Scientist: An arginine juts from a helix of the target, a bacterial HTH araC/xylS-type domain-containing protein, and meets both an aspartate and an aromatic ring of the starting nanobody.

The target sequence is MLLSKSGDTLFNLADQEGRYGRIAAVLQEIHTNYSSTLNVADLANAANMSVSSFHTAFRNVTLESPIQYIKKVRLNKGRELICFQGKRVNEAADMVGYSSAAQFSREFKRQFNLAPKDAAHQAA

The nanobody starts as QVQLVESGGGLVQAGGSLRLSCAASRSSVRLYLMGWYRQAPGKQRELVADIYDDGSTFYADSVKGRFTIARDNAKNTAYLQMNSLKPEDTAVYYCNAEDEDRINEQLWGQGTQVTVSS

The predicted pose of the binder on its target:
């Protein structure tokens, strides 16, 4: 059932659905490859969007910027490695794609309100 | 292509002050994180302070209360105000930044010498 009174409205709805689907595919890519070096230009290209359009669409879907979202995914996986797999903090940071364990620890504490070493002790 | 340019280092007496600046060479880049590390002779490079694009800050314990970091996002410039300097603060200070769109790619400046005489 088409609600459009013009082709422009129908094209706009189809374009929106295509953009949502392409963002969903990017989210799946992030969750699969979160530890890789990720470049927003490459993600935007994979979604067939300009970087500017990609930032807008991504925030509309996730309510976060791409870097904020990717950092949260990495930190959640880092916590899992530390708390449930017994990895050392430096090892977990490297495994989830941080080049600096110090930065990992600060962002971890900001996200979870708990330092990584303290999270390891609570799980022990 | 984007370079970080530090300025403001030099020689200062203990108890004195210096202000470091770090500017990106091109204004179109969006920097998620800016900050300073320092490296004294024979020691590992250590974080001094950093500031995220939302204004959140971090300071090493050794500089809390003496150093203040700030940034001007329109100019892609960060500032480190260093007060009550001690000989132990003597080091090469390196500006560091993370590009919002190039995750895990760190930008580094050339470094600026800070020397604090007793």
């Amino acid at each position: 059932m088409l609600l459009s009174k013009s082709g422009d409205t129908l094209f706009n709805l189809a374009d929106q659905e295509g953009r949502y689907g392409r963002i969903a595919a990017v989210l799946q890519e992030i969750h699969t490859n979160y530890s890789s070096t990720l470049n927003v230009a490459d993600l935007a290209n994979a979604a067939n969007m300009s970087v500017s359009s990609f930032h807008t669409a991504f925030r509309n879907v996730t309510l976060e910027s791409p870097i904020q979202y990717i950092k949260k995914v990495r930190l959640n996986k880092g916590r899992e490695l530390i708390c449930f797999q017994g990895k050392r903090v430096n090892e977990a940071a490297d495994m989830v794609g941080y080049s600096s364990a110090a930065q990992f620890s600060r962002e971890f504490k900001r996200q979870f309100n708990l330092a990584p070493k303290d999270a390891a002790h609570q799980a022990a | 292509q984007v370079q970080l340019v530090e300025s403001g280092g030099g020689l200062v007496q203990a108890g004195g002050s210096l202000r470091l600046s770090c500017a990106a060479s091109r204004s179109s880049v969006r920097l998620y994180l800016m900050g300073w590390y320092r490296q004294a002779p024979g020691k590992q490079r250590e974080l001094v302070a950093d500031i995220y694009d939302d204004g959140s800050t971090f300071y090493a314990d050794s500089v809390k209360g003496r150093f203040t970091i700030a940034r001007d996002n329109a100019k892609n410039t960060a500032y480190l105000q260093m007060n009550s300097l001690k000989p132990e603060d003597t080091a090469v200070y390196y500006c560091n930044a993370e590009d919002e769109d190039r995750i895990n790619e760190q930008l580094w400046g050339q470094g600026t010498q800070v020397t604090v005489s007793s």

How do the two fit together?

Colleague: Every structure and binding effect here is a computer prediction, with nothing measured. Numbering runs sequentially along each chain, without an antibody scheme. Your arginine is Arg106, which faces the binder's CDR2 loop along with target Arg110. CDR1 rests on target Ile67, Lys71 and Gln103, while CDR3 pairs with the target backbone at Leu38 and Val40.

Scientist: What happens when binder isoleucine 103 goes to phenylalanine?

Colleague: The substitution is computed to be neutral. Both residues make the CDR3 backbone hydrogen bond to target Leu38 and lie against Ile67 and Ile70. The ring adds packing with target Leu38, Val40 and Pro66, but the wider contact brings no clear benefit, so isoleucine stays.

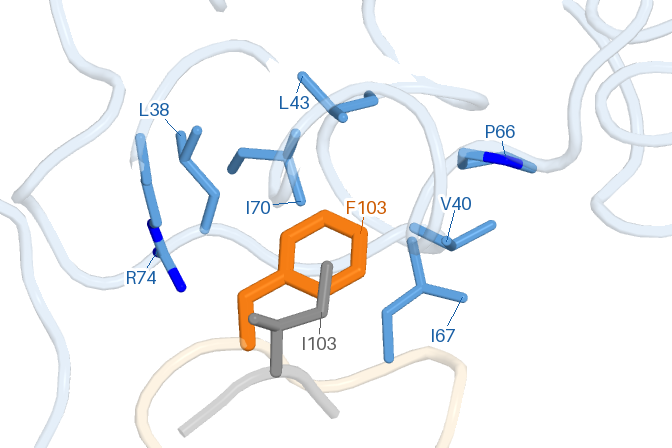
Isoleucine 103 to phenylalanine, with the old side chain gray, the new one orange, and target residues including Leu38, Ile67 and Ile70 blue. Each close-up shows one of several predicted models, with close polar atoms joined by dashes; the description keeps to bonds found in a majority of the models.

Scientist: And serine 56 to aspartate with phenylalanine 58 to tryptophan, in CDR2?

Colleague: That design is more likely to bind, by the model. Serine only grazes target Arg110, whereas aspartate forms salt bridges with both Arg106 and Arg110. Tryptophan lies against Arg106 as phenylalanine does, and binder Leu47, Asp50 and Tyr52 gain packing. A carboxylate plausibly suits two neighboring positive charges, though this round cannot separate the substitutions. Both enter the parent sequence, the best design so far, on which each round builds.

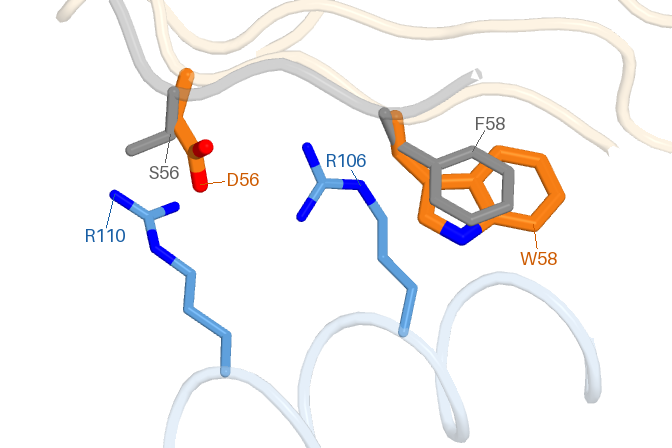
Serine 56 to aspartate and phenylalanine 58 to tryptophan, with target Arg106 and Arg110.

Scientist: What about asparagine 104 to histidine, in CDR3?

Colleague: Predicted binding is about the same. Histidine reproduces asparagine's hydrogen bonds to target Arg74 and the Ser36 backbone, and adds contact with Leu38, while binder Ile103 loses touch with target Pro66. One polar side chain seems to stand in for the other, and the parent sequence keeps asparagine.

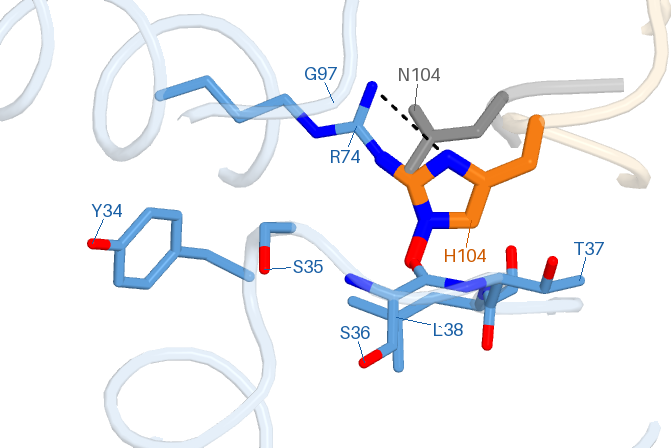
Asparagine 104 to histidine, near target Ser36, Thr37, Leu38 and Arg74.

Scientist: How does tyrosine 32 to arginine fare alongside glutamine 106 to methionine?

Colleague: The pair is computed to be unfavorable and is dropped. In CDR1, tyrosine rests on target Ile67 and Lys71. Arginine keeps the Ile67 contact and bridges to target Glu107, but brings its positive charge near Lys71 and Arg110. In CDR3, methionine touches target Gln103 without glutamine's hydrogen bond, and binder Glu98 loses its own bond to that residue. Repulsion, lost hydrogen bonds or both could be responsible.

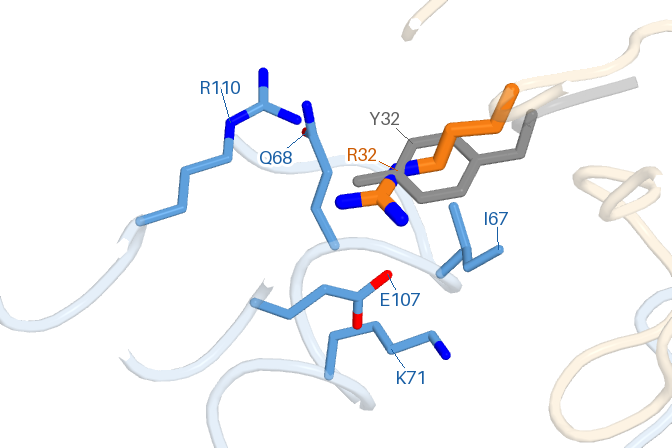
Tyrosine 32 to arginine, with target Ile67, Lys71, Glu107 and Arg110.

Scientist: Suppose tryptophan 58 goes to valine.

Colleague: By the model, binding is about as likely as before, so tryptophan remains. Valine hardly reaches target Arg106, and binder Asp50 and Tyr52 stop packing against it, but framework residues Tyr37 and Leu47 pick up contacts with that arginine. A large ring appears dispensable here, which hints, without proving it, that Asp56 matters more in the earlier pair.

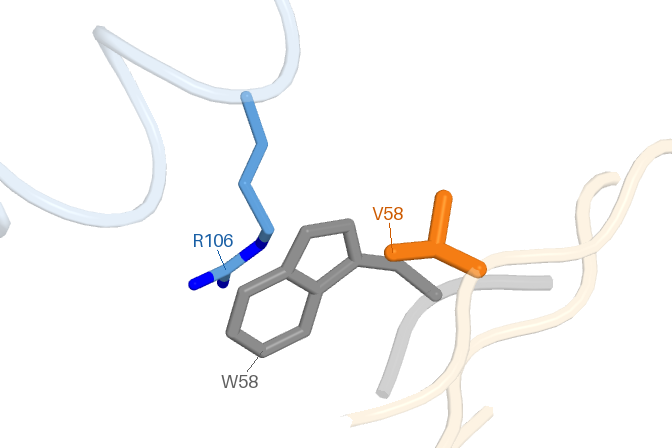
Tryptophan 58 to valine, beside target Arg106.

Scientist: What does asparagine 104 to glutamine do?

Colleague: It makes the design less likely to bind, by the model, and is not kept. Glutamine still touches target Arg74, but loses the hydrogen bonds to Arg74 and Ser36 and the packing with Ser36 and Thr37. The extra methylene probably carries the amide out of position.

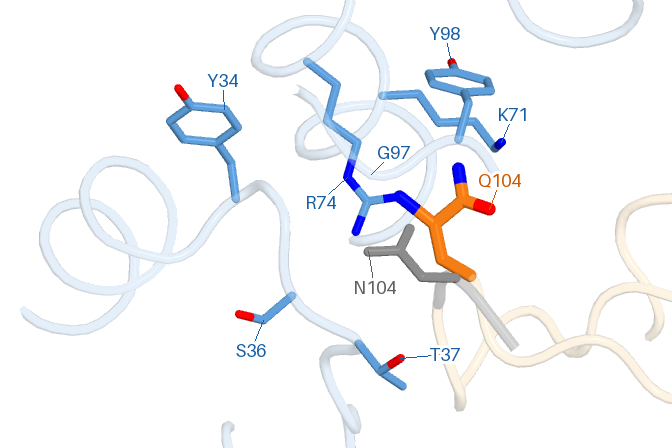
Asparagine 104 to glutamine, with target Ser36, Thr37 and Arg74.

Scientist: And aspartate 101 to asparagine, also in CDR3?

Colleague: This round is computed to be neutral, leaving aspartate in place. Either residue lies against target Val40, pairs with its backbone and hydrogen-bonds to His55. Those contacts apparently do not need a negative charge.

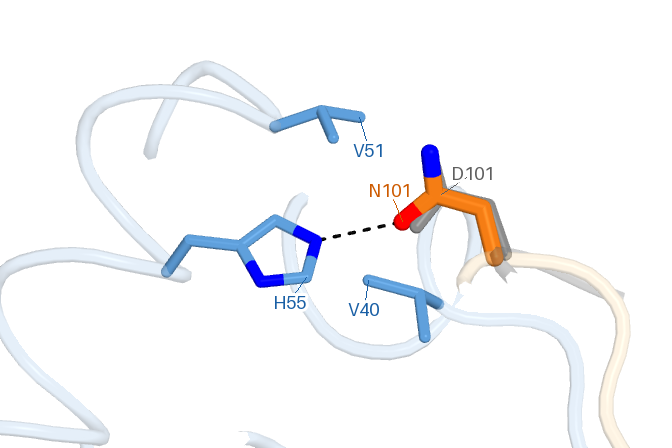
Aspartate 101 to asparagine, with target Val40, Val51 and His55.

Scientist: What comes of tyrosine 32 to serine with tyrosine 52 to methionine?

Colleague: Together they are computed to be strongly unfavorable, and both tyrosines stay. In the parent sequence, Tyr32 covers target Ile67 and Lys71, while Tyr52 in CDR2 lies across target Arg106, Glu107 and Arg110 and hydrogen-bonds to Glu107. The model cannot place the variant reliably, so its contacts are unknown. Removing two broad aromatic surfaces is a plausible cause, but neither substitution can be blamed alone.

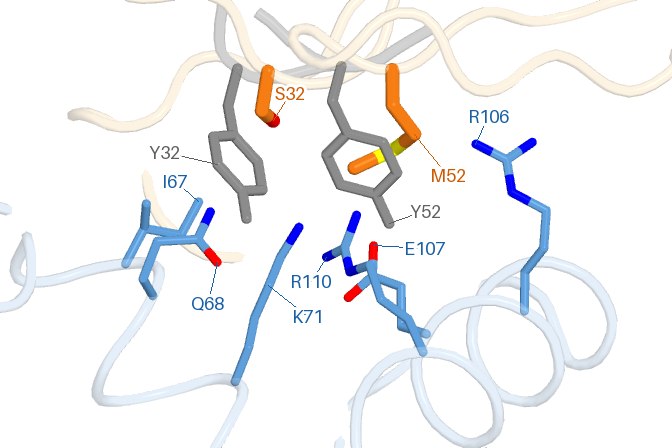
Tyrosine 52 to methionine and tyrosine 32 to serine, with target Ile67, Lys71, Arg106, Glu107 and Arg110.

Scientist: How about aspartate 54 to tryptophan, in CDR2?

Colleague: Binding becomes less likely, by the model, so aspartate is retained. Its salt bridge with target Arg110 gives way to simple packing, and binder Leu47, Asp50 and Asp56 each lose a packing contact. An aromatic ring can sit well against arginine, but here the opposite charge seems to be worth more.

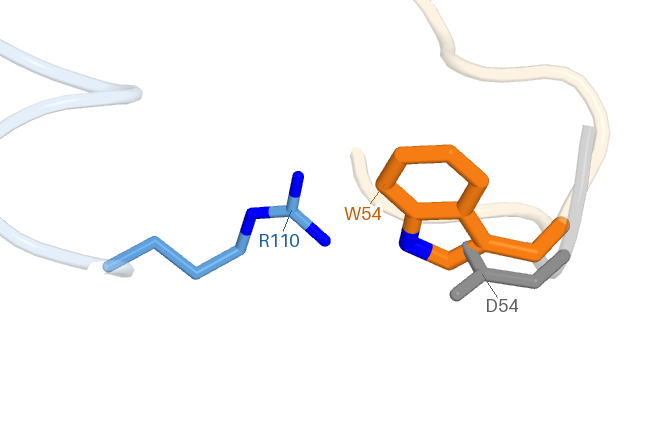
Aspartate 54 to tryptophan, beside target Arg110.

Scientist: And arginine 102 to lysine, in CDR3?

Colleague: The computed effect is neutral, and the parent sequence is unchanged. Arginine only brushes target Leu38 and Asn39, and lysine brushes just Leu38, so there is probably little to gain or lose by this exchange.

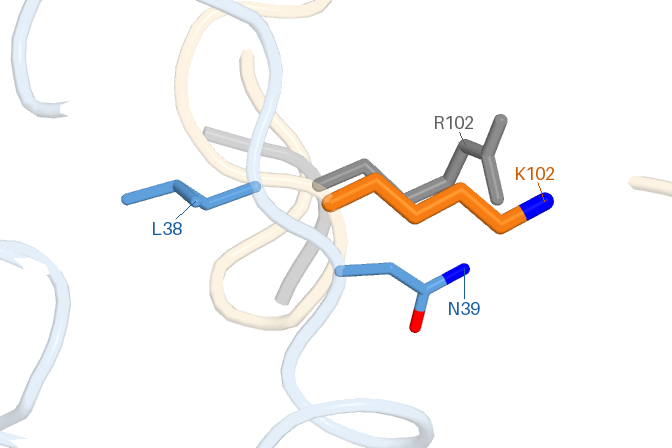
Arginine 102 to lysine, near target Leu38 and Asn39.

Scientist: What happens with glutamate 98 to tryptophan?

Colleague: That design is far less likely to bind, by the model, and is set aside. This CDR3 glutamate forms a salt bridge with target Lys71 and a hydrogen bond with Gln103, despite lying near the negative Glu107. With tryptophan, no dependable arrangement of the complex emerges. Lost charge pairing and added bulk may both contribute.

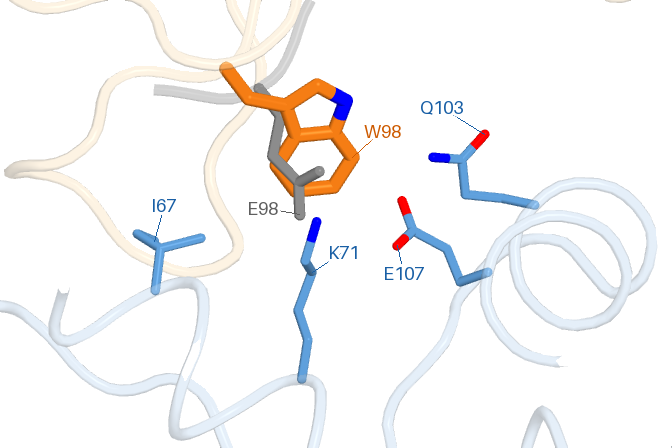
Glutamate 98 to tryptophan, with target Lys71, Gln103 and Glu107.

Scientist: What about asparagine 104 to glycine?

Colleague: Glycine is computed to be favorable and joins the parent sequence. It gives up asparagine's hydrogen bonds to target Ser36 and Arg74 and only skims Thr37, Arg74, Gly97 and Ser99, so the contacts do not explain the gain. Perhaps a side chain here carries a conformational cost that asparagine and histidine partly repay with hydrogen bonds, glutamine does not repay, and glycine avoids.

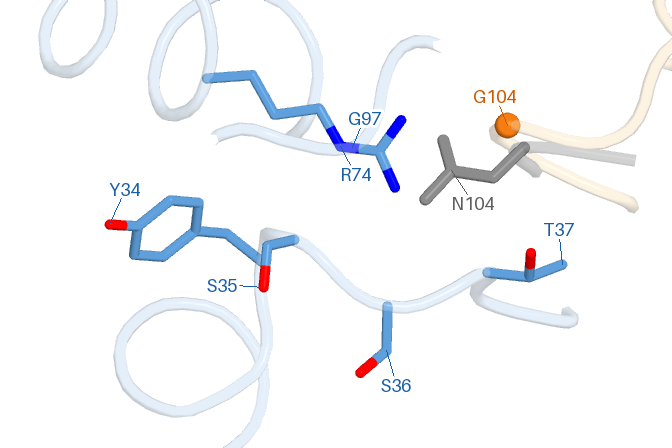
Asparagine 104 to glycine, with target Ser36, Thr37, Arg74 and Gly97.

Scientist: And leucine 33 to tyrosine, in CDR1?

Colleague: By the model, this makes binding more likely, and tyrosine is carried forward. Both side chains rest against target Gln103, so no new partner accounts for it. A flat ring may cover the glutamine better than branched leucine does, but that is an inference.

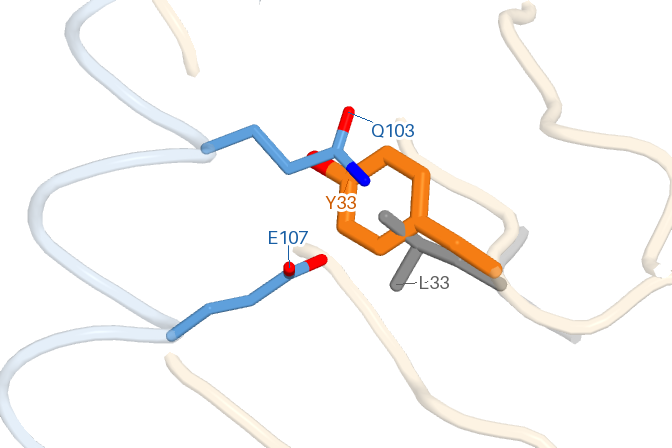
Leucine 33 to tyrosine, near target Gln103 and Glu107.

Scientist: How does glutamate 98 to arginine fare?

Colleague: It is computed to be highly unfavorable, so glutamate stays. The variant has no trustworthy modelled position on the target. Reversing the charge would replace the salt bridge to target Lys71 with repulsion, and any attraction to nearby Glu107 apparently fails to compensate.

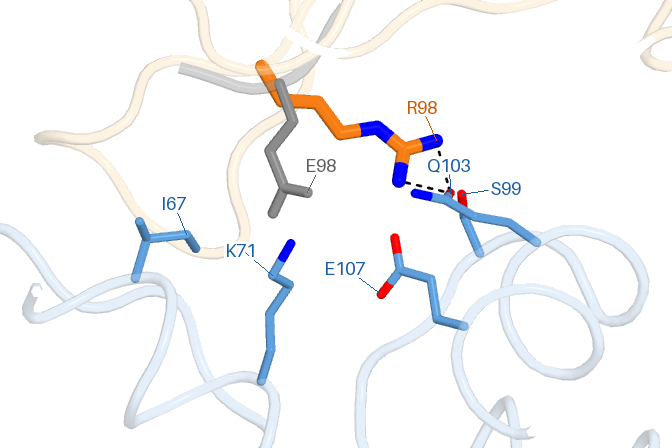
Glutamate 98 to arginine, with target Lys71, Gln103 and Glu107.

Scientist: And glutamate 98 to phenylalanine?

Colleague: The design is much less likely to bind, by the model, and is discarded. The ring touches target Gln103, but the hydrogen bond to it and the salt bridge to Lys71 are gone. Binder Tyr32 also loses its contact with Lys71, and binder Gln106 its bond to Gln103. All three replacements remove the carboxylate and add bulk, which suggests that glutamate's charge, size or both are important.

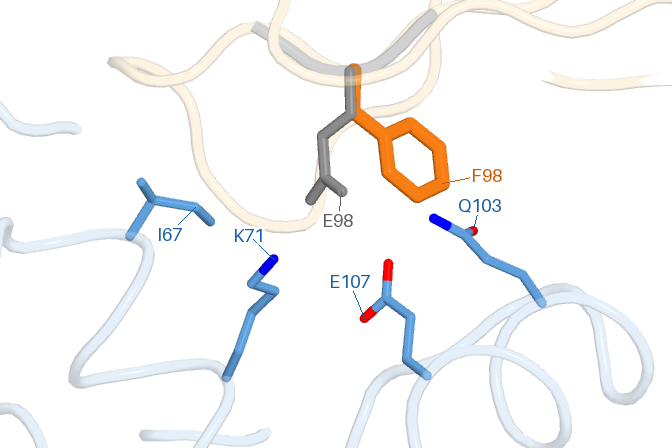
Glutamate 98 to phenylalanine, with target Ile67, Lys71, Gln103 and Glu107.

Scientist: What does aspartate 101 to glutamate do?

Colleague: It is computed to make no real difference, and aspartate remains. The longer side chain preserves the packing and backbone pairing with target Val40 and the hydrogen bond to His55. As with asparagine, the tolerance may arise because part of the contact runs through the backbone.

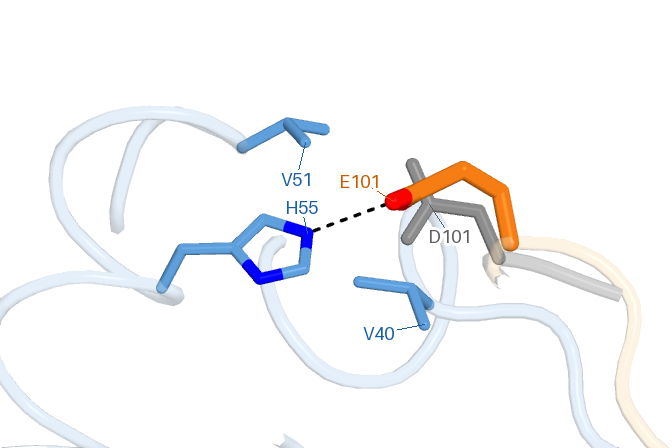
Aspartate 101 to glutamate, with target Val40, Val51 and His55.

Scientist: What about arginine 102 to serine with glutamine 106 to tyrosine?

Colleague: This pair is computed to be unfavorable, and neither is adopted. Serine, like arginine, scarcely meets target Leu38 and Asn39. Tyrosine keeps a hydrogen bond to target Gln103 and adds packing there and on Ser99. The contacts do not account for the decline or show which substitution causes it.

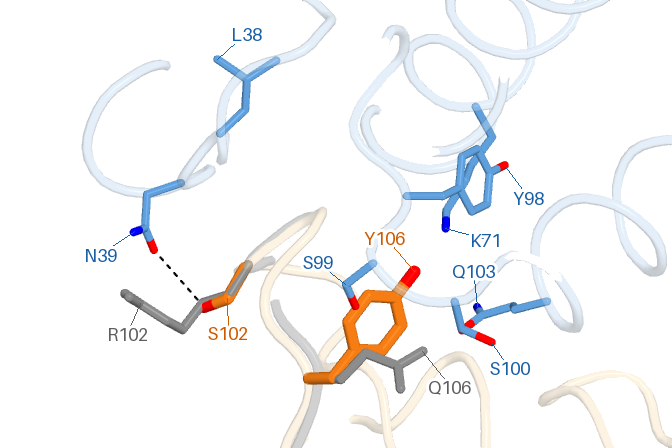
Glutamine 106 to tyrosine and arginine 102 to serine, with target Leu38, Asn39, Ser99 and Gln103.

Scientist: Which design comes out best overall?

Colleague: It combines leucine 33 to tyrosine, serine 56 to aspartate, phenylalanine 58 to tryptophan and asparagine 104 to glycine. By the model, it is far more likely to bind than the starting nanobody, and its interface is predicted with confidence.

Its sequence is QVQLVESGGGLVQAGGSLRLSCAASRSSVRLYYMGWYRQAPGKQRELVADIYDDGDTWYADSVKGRFTIARDNAKNTAYLQMNSLKPEDTAVYYCNAEDEDRIGEQLWGQGTQVTVSS

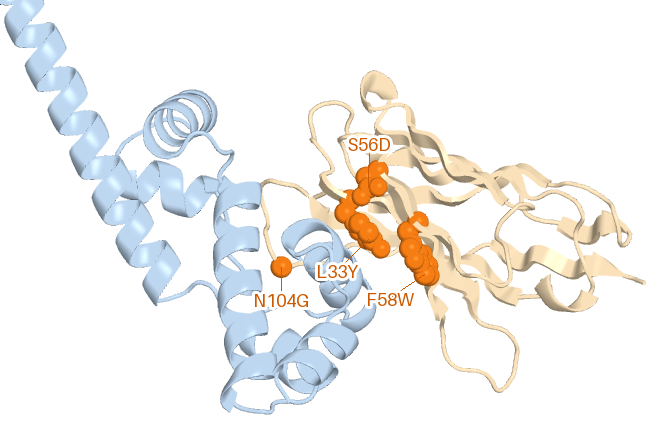
The whole final complex, with the target pale blue, the binder pale orange and the side chains that differ from the start as orange spheres.

Scientist: So what does this target want from a binder?

Colleague: The predictions favor acidic side chains facing its positive charges: binder Glu98 against target Lys71, and binder Asp50, Asp54 and Asp56 around target Arg106 and Arg110. They favor tyrosine at binder position 33, over target Gln103. They also support keeping binder Tyr32, Tyr52 and Gln106, though that evidence comes only from paired substitutions.

In CDR3, positions 101 and 103 pair with the target backbone, the first accepting aspartate, asparagine or glutamate and the second either hydrophobic residue tried. Glycine is preferred at 104, while position 58 in CDR2 tolerates a smaller side chain. The predictions argue against bulky or positive residues at 98, glutamine at 104, and trading the salt bridge at 54 for aromatic packing.